Editing a minibinder against a Serratia tail fiber assembly protein

The target was a Caudovirales tail fiber assembly protein from Serratia, possibly a single domain of it.

Target sequence: MQHIKNLKRYTPEELFLGENVIYLQDDNGIDWYAAQKLFSPDTVKLAYDESGIICAINSDVSMLWPIGLSVIELNPTKLPKRCLANGEWVFDGKKVSQRIYSAEERMASAEARKNELLASAGKAVAPLQDAVDLDMATEAEKALLADWKKYRVTVNRLDMSAPEINWPVVPGL

Starting binder: MTLKDYFMKLAKDNGLEAFVRPKSGKAFFPLKDGYMMIFDPKENVIALKDPNGEPVWSLTEEELNQ

Backbone model:
Amino acid sequence: MQHIKNLKRYTPEELFLGENVIYLQDDNGIDWYAAQKLFSPDTVKLAYDESGIICAINSDVSMLWPIGLSVIELNPTKLPKRCLANGEWVFDGKKVSQRIYSAEERMASAEARKNELLASAGKAVAPLQDAVDLDMATEAEKALLADWKKYRVTVNRLDMSAPEINWPVVPGL
Amino acid sequence: MTLKDYFMKLAKDNGLEAFVRPKSGKAFFPLKDGYMMIFDPKENVIALKDPNGEPVWSLTEEELNQ
């Protein structure tokens, strides 16, 4: 089972794959392209960052571009079936488990989502409000505008420090 | 112009560098939204693949030089 740690950009003495190619080496100076040959075709490969967060999963190691990452191979039976490269899963040096977020991380993630939803609502409101202001709005447009405004007020008032945040349903879906 | 030279030019023009798959010699660079540009040196073809790995279009050296 191969474990390649902390792949970083380097320039080899000979550009054995040519110019304009990204070359990586691990902590021991092992070249990434050479290291790929050591991986089993029957294993799953995980790329993970300095915090252990899994960033990529593939059975074919050559499908990875692990700049600034570590790569480990595991027996597929050791990978939880729900595991995805979506930021929710961690490799701790031995096994894969679901990530436990700190309160600060959960709040930062929630704030980012809130800001995204407010921006989307603003984009939806603007043309509807223009139509109303110009006496050009249909009854459907007036109703949709009201729905978007209620949505935006609700999102803006959400408490991002709450243990569970009740995100309102997006209008028109 | 060779197809490989054109592929590396495409990467450079997009501010990207290529990775290489050692066994096949295929070169690739990832694009936005999970798309990927791939050069196959055996078939001498460039392909654009979607996020599911399905080809969207391809280019041969003959087509490039017409």
């Amino acid at each position: 089972m191969q474990h390649i740690k902390n792949l970083k950009r380097y320039t080899p003495e000979e550009l054995f794959l040519g110019e304009n190619v990204i070359y990586l080496q691990d902590d021991n100076g092992i070249d990434w392209y050479a290291a790929q040959k050591l991986f089993s075709p029957d294993t799953v490969k995980l790329a993970y960052d300095e915090s252990g967060i899994i960033c990529a999963i593939n059975s074919d190691v050559s499908m990875l571009w692990p700049i600034g990452l570590s790569v480990i191979e595991l027996n597929p039976t050791k990978l939880p079936k729900r595991c995805l490269a979506n930021g929710e899963w961690v490799f701790d040096g031995k096994k894969v488990s679901q990530r436990i977020y700190s309160a600060e991380e959960r709040m930062a993630s929630a704030e980012a989502r809130k800001n995204e939803l407010l921006a989307s609502a603003g984009k939806a409101v603007a043309p509807l409000q223009d139509a109303v202001d110009l006496d050009m709005a249909t009854e459907a447009e007036k109703a949709l505008l009201a729905d978007w405004k209620k949505y935006r007020v609700t999102v803006n008032r959400l408490d991002m420090s709450a243990p569970e945040i009740n995100w309102p349903v997006v209008p028109g879906l | 112009m060779t197809l490989k030279d054109y592929f590396m030019k495409l990467a450079k023009d997009n501010g990207l560098e290529a990775f290489v798959r050692p066994k096949s010699g295929k070169a690739f660079f990832p694009l936005k939204d999970g798309y990927m540009m791939i050069f196959d040196p055996k078939e001498n073809v460039i392909a654009l693949k979607d996020p599911n790995g399905e080809p969207v279009w391809s280019l041969t050296e003959e087509e490039l030089n017409q």

All structures and binding outcomes here came from prediction, not measurement.

Trial 1 made the edit R21A in the binder's first strand. Against the target, this variant was predicted to perform far better than the starting design. The start had no reliable bound pose, whereas the variant settled with A21 against target S62. The long, charged arginine had probably obstructed a close approach that a methyl group allowed. This design became the reference.

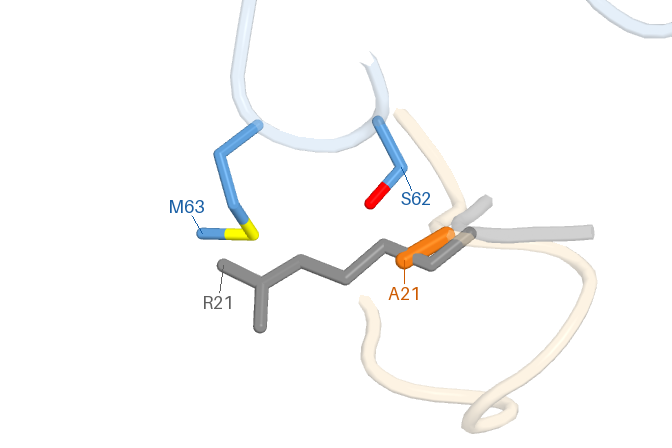
R21A near target S62 and M63, with the old side chain gray, the new one orange and target residues blue. Each close-up shows one of several predicted models, with close polar atoms joined by dashes; some don't hold up in repeat predictions, and the text doesn't count them.

Trial 2 made E17G in the loop before that strand. With this edit, the predicted result was an improvement in binding. E17 had formed a salt bridge with target R9 and rested against target N20 and I22, which G17 only grazed. Binder L16 lost its backbone hydrogen bond to N20 but gained packing on R9 and I22, and binder K12 reached N20. Glycine's backbone freedom may have been worth more here than the salt bridge. The edit was kept.

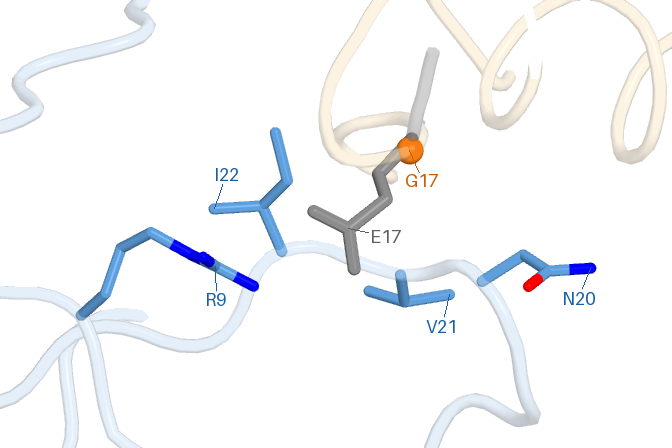
E17G beside target R9, N20, V21 and I22.

Trial 3 made A18V in the same loop. Predicted binding of the target improved. Both residues made backbone-to-backbone hydrogen bonds with target N20 and I22. Binder L16 regained its hydrogen bond to N20 and binder V20 met target L17, while binder M8 and K12 eased off N20 and L16 left target R9. Valine favors an extended backbone and may have steadied this strand-like pairing. V18 joined the reference.

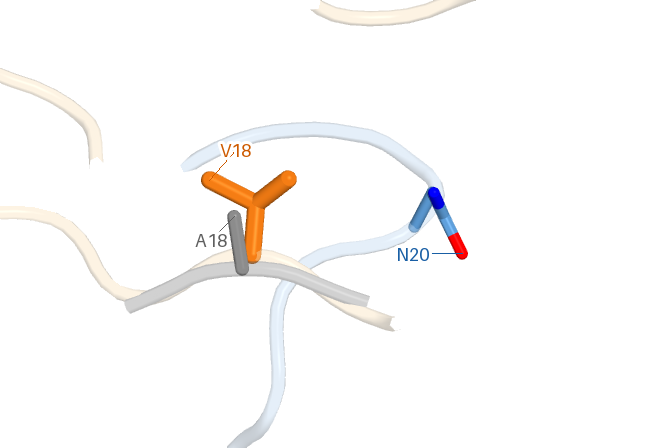
A18V beside target N20.

Trial 4 combined L16K, A21M, F28A and P30I. The variant was predicted to perform far worse than the reference. K16 preserved the hydrogen bond to target N20, I30 lay on target W65 as proline had, and M21 reached target M63 as well as S62. In the second strand, F28 had covered S62, M63 and W65, but A28 touched only W65. Losing the ring and crowding position 21 were both plausible causes, though neither was isolated. The edits were dropped.

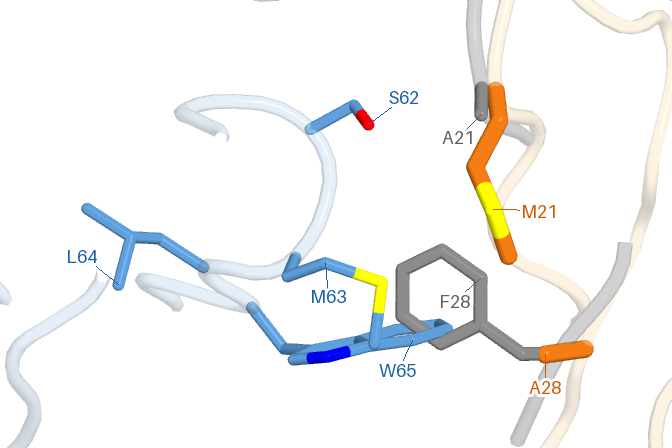
F28A and A21M with target S62, M63, L64 and W65.

Trial 5 combined M8R, G17S, A21G and F28I. The expected result was a large loss of binding, and no dependable pose emerged. M8, in the first helix, had only brushed target E19 and N20, and G17 had been similarly peripheral. A21 and F28 had sat on the target's S62 to W65 stretch, so trimming both may have weakened that patch, but no single edit could be blamed. None was kept.

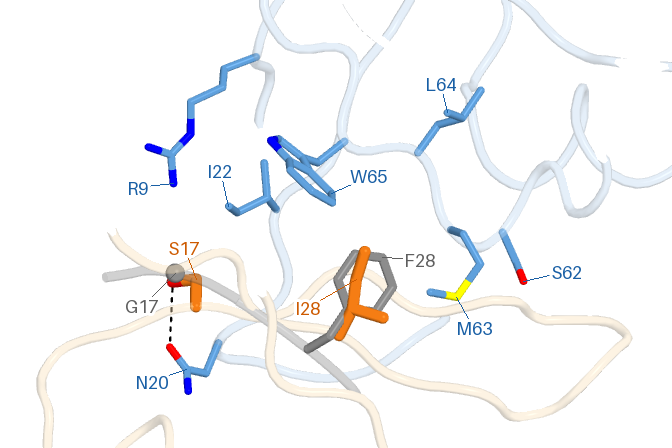
F28I and G17S with target R9, N20, I22, S62, M63, L64 and W65.

Trial 6 made G17S alone. Modelled binding deteriorated. Where glycine had made only glancing contact, serine hydrogen-bonded to target N20 and packed against N20 and I22. The added contacts did not explain the decline. Since glutamate had also fared worse than glycine, the loop may have preferred a shape most easily reached without a side chain. G17 stayed.

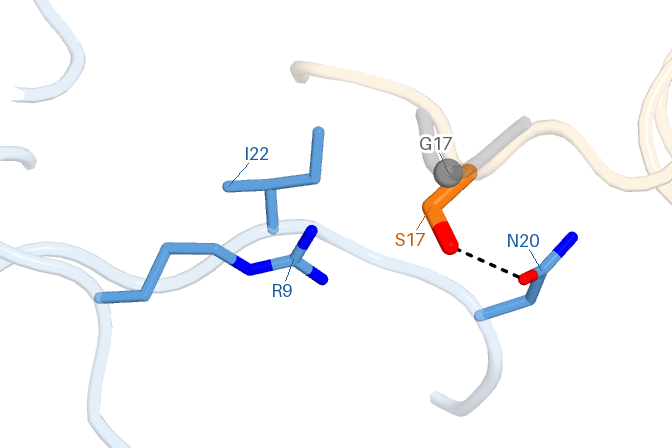
G17S beside target R9, N20 and I22.

Trial 7 made M36L in the third strand. The variant was predicted to outperform the reference. Both side chains lay against target W65, and binder V20 lost its contact with target L17, so the contacts offered no clear reason. Leucine is less flexible than methionine and may have given the tryptophan a firmer hydrophobic seat. L36 was carried forward.

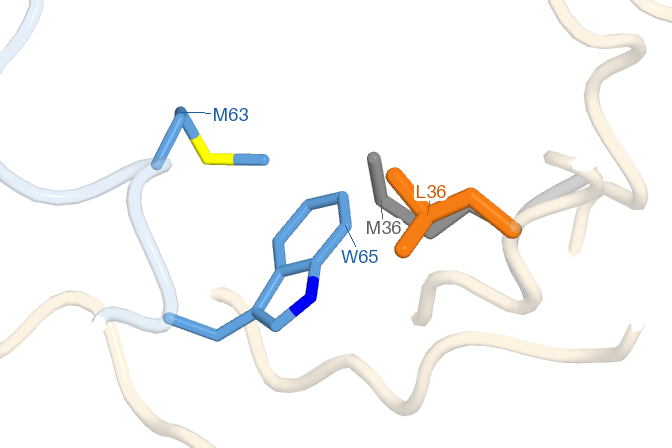
M36L beside target M63 and W65.

Trial 8 combined K12R, V18L, F19I and L36A. Together they were predicted to cause a large loss of binding, leaving no credible pose. K12 had only skimmed target N20, but V18 had paired with the target backbone, F19 had spanned target I22, W65 and I67, and L36 had supported W65. Shrinking two hydrophobic partners of W65 was a likely, though unproven, cause. The reference was unchanged.

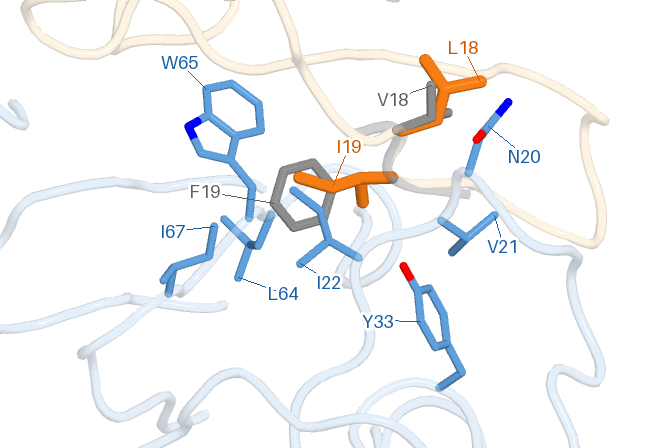
F19I and V18L with target N20, V21, I22, Y33, L64, W65 and I67.

Trial 9 made A11R in the first helix. Computed binding deteriorated sharply. Alanine had hardly reached target N20, whereas arginine pressed against it, and binder L16 lost its backbone hydrogen bond to that residue. The bulky side chain may have nudged the neighboring loop out of position. A11 stayed.

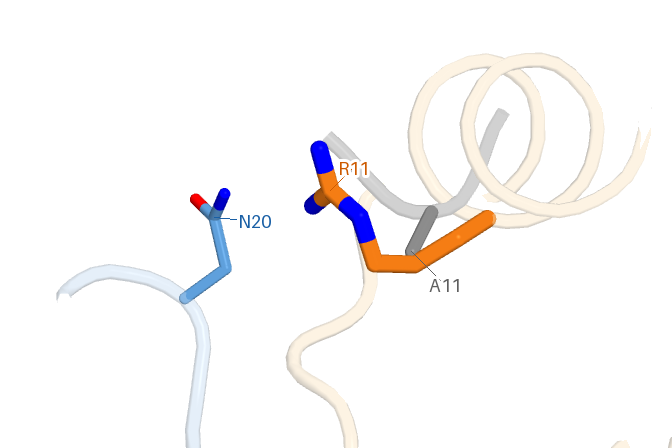
A11R beside target N20.

Trial 10 combined A21R, P30R, K32P and N44D. The variant was predicted to fall far below the reference. R21 extended from target S62 to M63, R30 took proline's place on target W65, and positions 32 and 44 had no stable target contact before or after. Binder V20 regained target L17, but binder L16 lost its hydrogen bond to target N20 and binder I38 left M63. Restoring the arginine removed in trial 1 was a likely contributor, although the other edits could not be cleared. All were discarded.

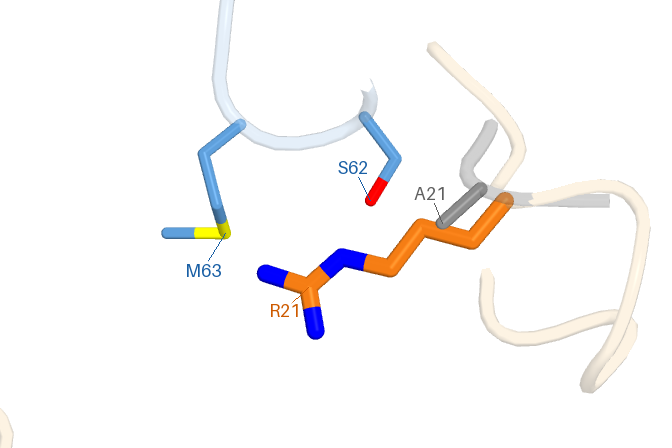
A21R beside target S62 and M63.

Trial 11 made V18L alone. The predicted result was a loss of binding. Leucine retained valine's backbone hydrogen bonds with target N20 and I22, but binder L16 lost its own to N20. With both the smaller alanine and the larger leucine behind valine, branching next to the backbone seemed more useful than size. V18 stayed.

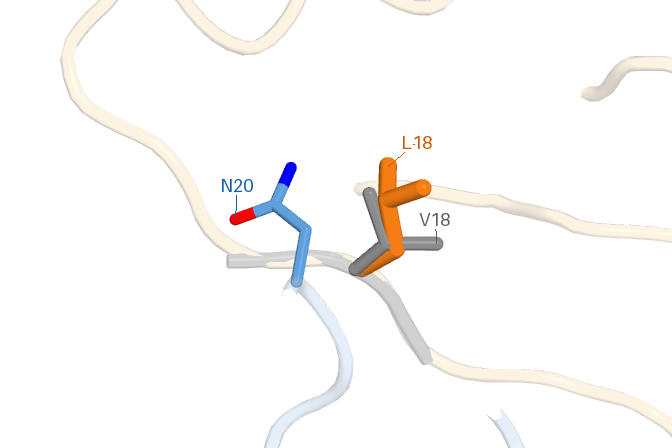
V18L beside target N20.

Trial 12 made G17S on the reference that now carried L36. Modelled binding deteriorated again. In place of glycine's faint contacts, serine packed on target N20 and I22 and hydrogen-bonded to both N20 and target R9. Even the added polar contact did not compensate, consistent with a backbone preference for glycine. The edit was dropped.

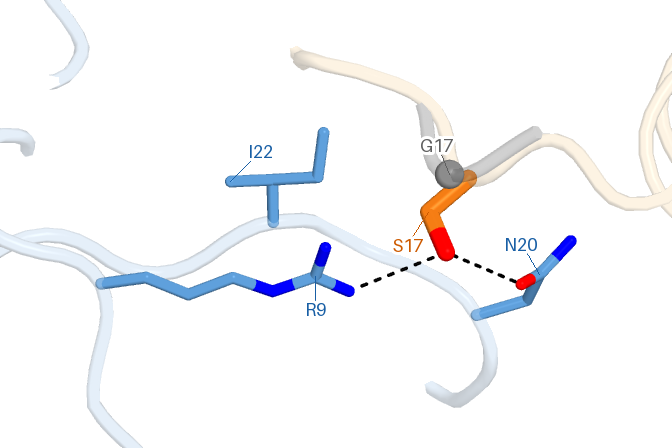
G17S with target R9, N20 and I22.

Trial 13 made A21N. Against the target, the variant was predicted to perform far worse than the reference. Asparagine kept alanine's contact with target S62 and added a hydrogen bond to it. As in trial 10, binder V20 gained target L17, while binder L16 lost its bond to target N20 and binder I38 left target M63. This suggested that a larger residue at 21 shifted the binder at a cost the new bond could not repay. A21 stayed.

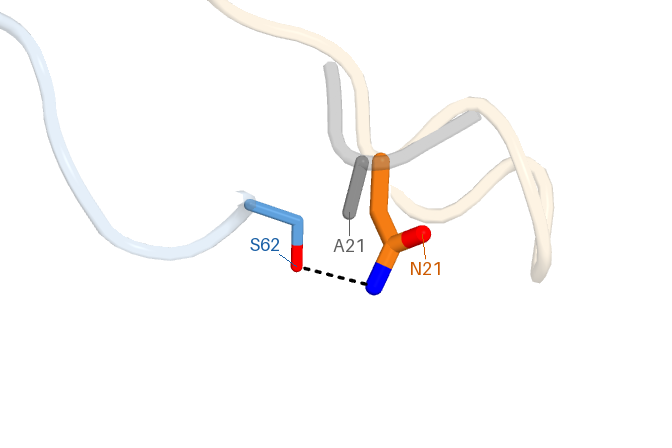
A21N beside target S62.

Trial 14 made F28L. The expected effect was weaker binding. Leucine still touched target M63 and W65 but missed target S62, which phenylalanine had reached, and binder A21 also lost S62. The broad aromatic ring probably filled this patch better than an aliphatic side chain. F28 stayed.

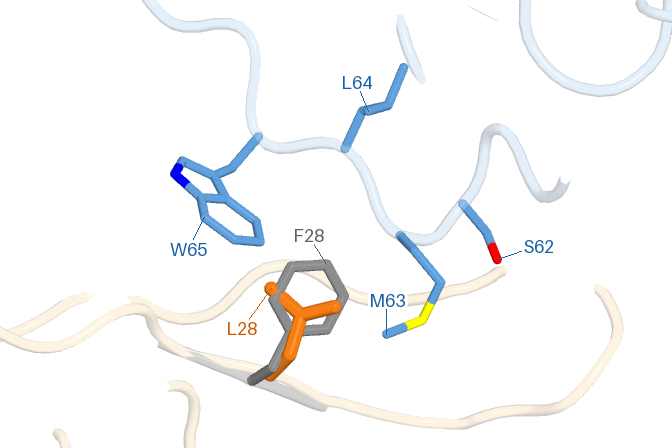
F28L with target S62, M63, L64 and W65.

Trial 15 combined N14R, A27M, K32P and N44K. Predicted binding improved. None of the original residues had held a lasting target contact, and neither did R14 in the first helix or K44 in the fourth strand. In the second strand, M27 lightly touched target V21 and P32 grazed target V170. Binder V20 regained target L17, and binder I38 left target M63. These small changes did not clearly explain the gain, and no edit could be credited alone. The whole set entered the reference.

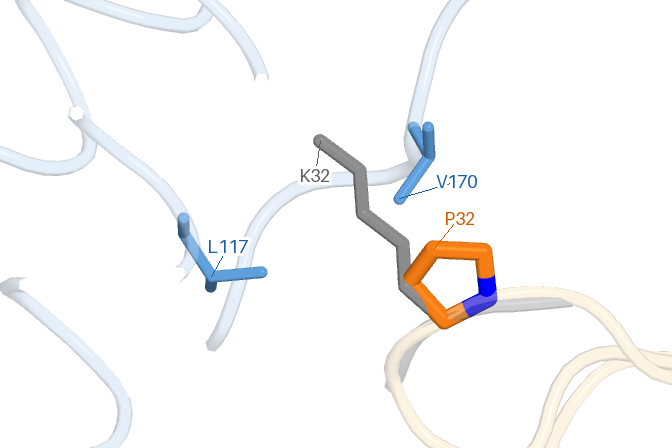
K32P near target L117 and V170, with the old binder superimposed on the new pose.

Trial 16 made F19Q in the first strand. The variant was predicted to perform far worse than the reference. Phenylalanine had bridged target I22, W65 and I67. Glutamine kept W65 and hydrogen-bonded to the backbone of target L64, but gave up both isoleucines. Binder F28 gained target S62 and binder F29 met W65, while binder L36 left W65 and binder L16 lost its bond to target N20. A polar amide was apparently a poor substitute for a ring in this hydrophobic cluster. F19 stayed.

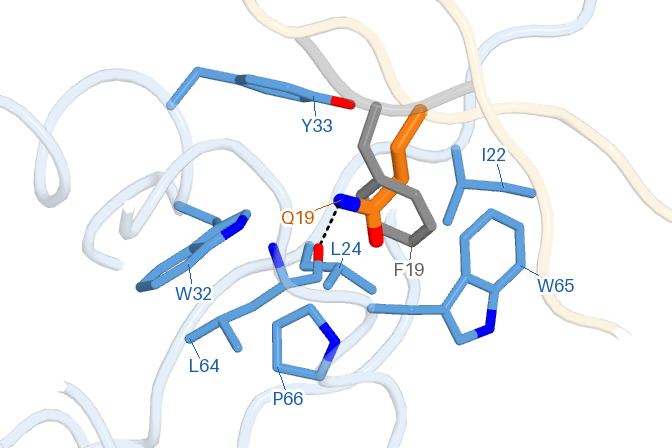
F19Q with target I22, L24, W32, Y33, L64, W65 and P66.

The best design overall came from trial 15 and carried N14R, E17G, A18V, R21A, A27M, K32P, M36L and N44K. It had a confidently modelled interface and was predicted to bind far better than the start.

Final binder: MTLKDYFMKLAKDRGLGVFVAPKSGKMFFPLPDGYLMIFDPKEKVIALKDPNGEPVWSLTEEELNQ

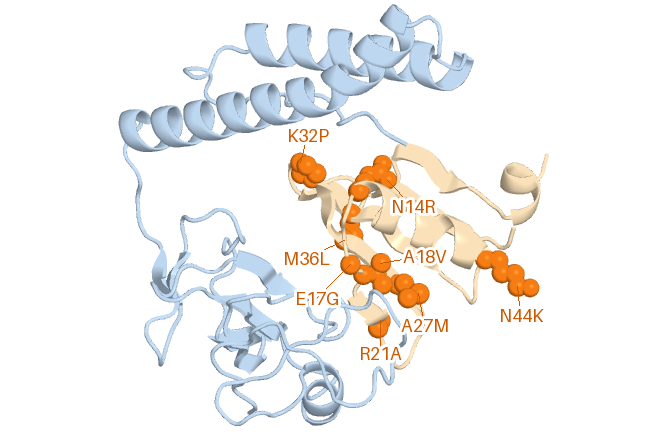
The whole final complex, with the target pale blue, the binder pale orange and side chains that differ from the start as orange spheres.

For this target, the predictions favored hydrophobic cover around its W65, supplied by binder F19, F28, P30 and L36. Phenylalanine was preferred at 19, where it also reached target I22 and I67, and at 28, where it lay on target M63. Leucine was preferred to methionine at 36. They also favored backbone hydrogen bonds from binder L16 to target N20 and from binder V18 to target N20 and I22, with glycine at 17 and valine at 18. Alanine suited position 21 against target S62. Binder V20 on target L17 and V21, and binder P22 on target Y33, completed the interface, though neither was varied.

The predictions disfavored larger residues at binder position 21, arginine at 11, leucine at 18 and the tested replacements for either phenylalanine. Polar side-chain contacts at 17, 19 and 21 looked attractive, but each time the design without them was predicted to bind better.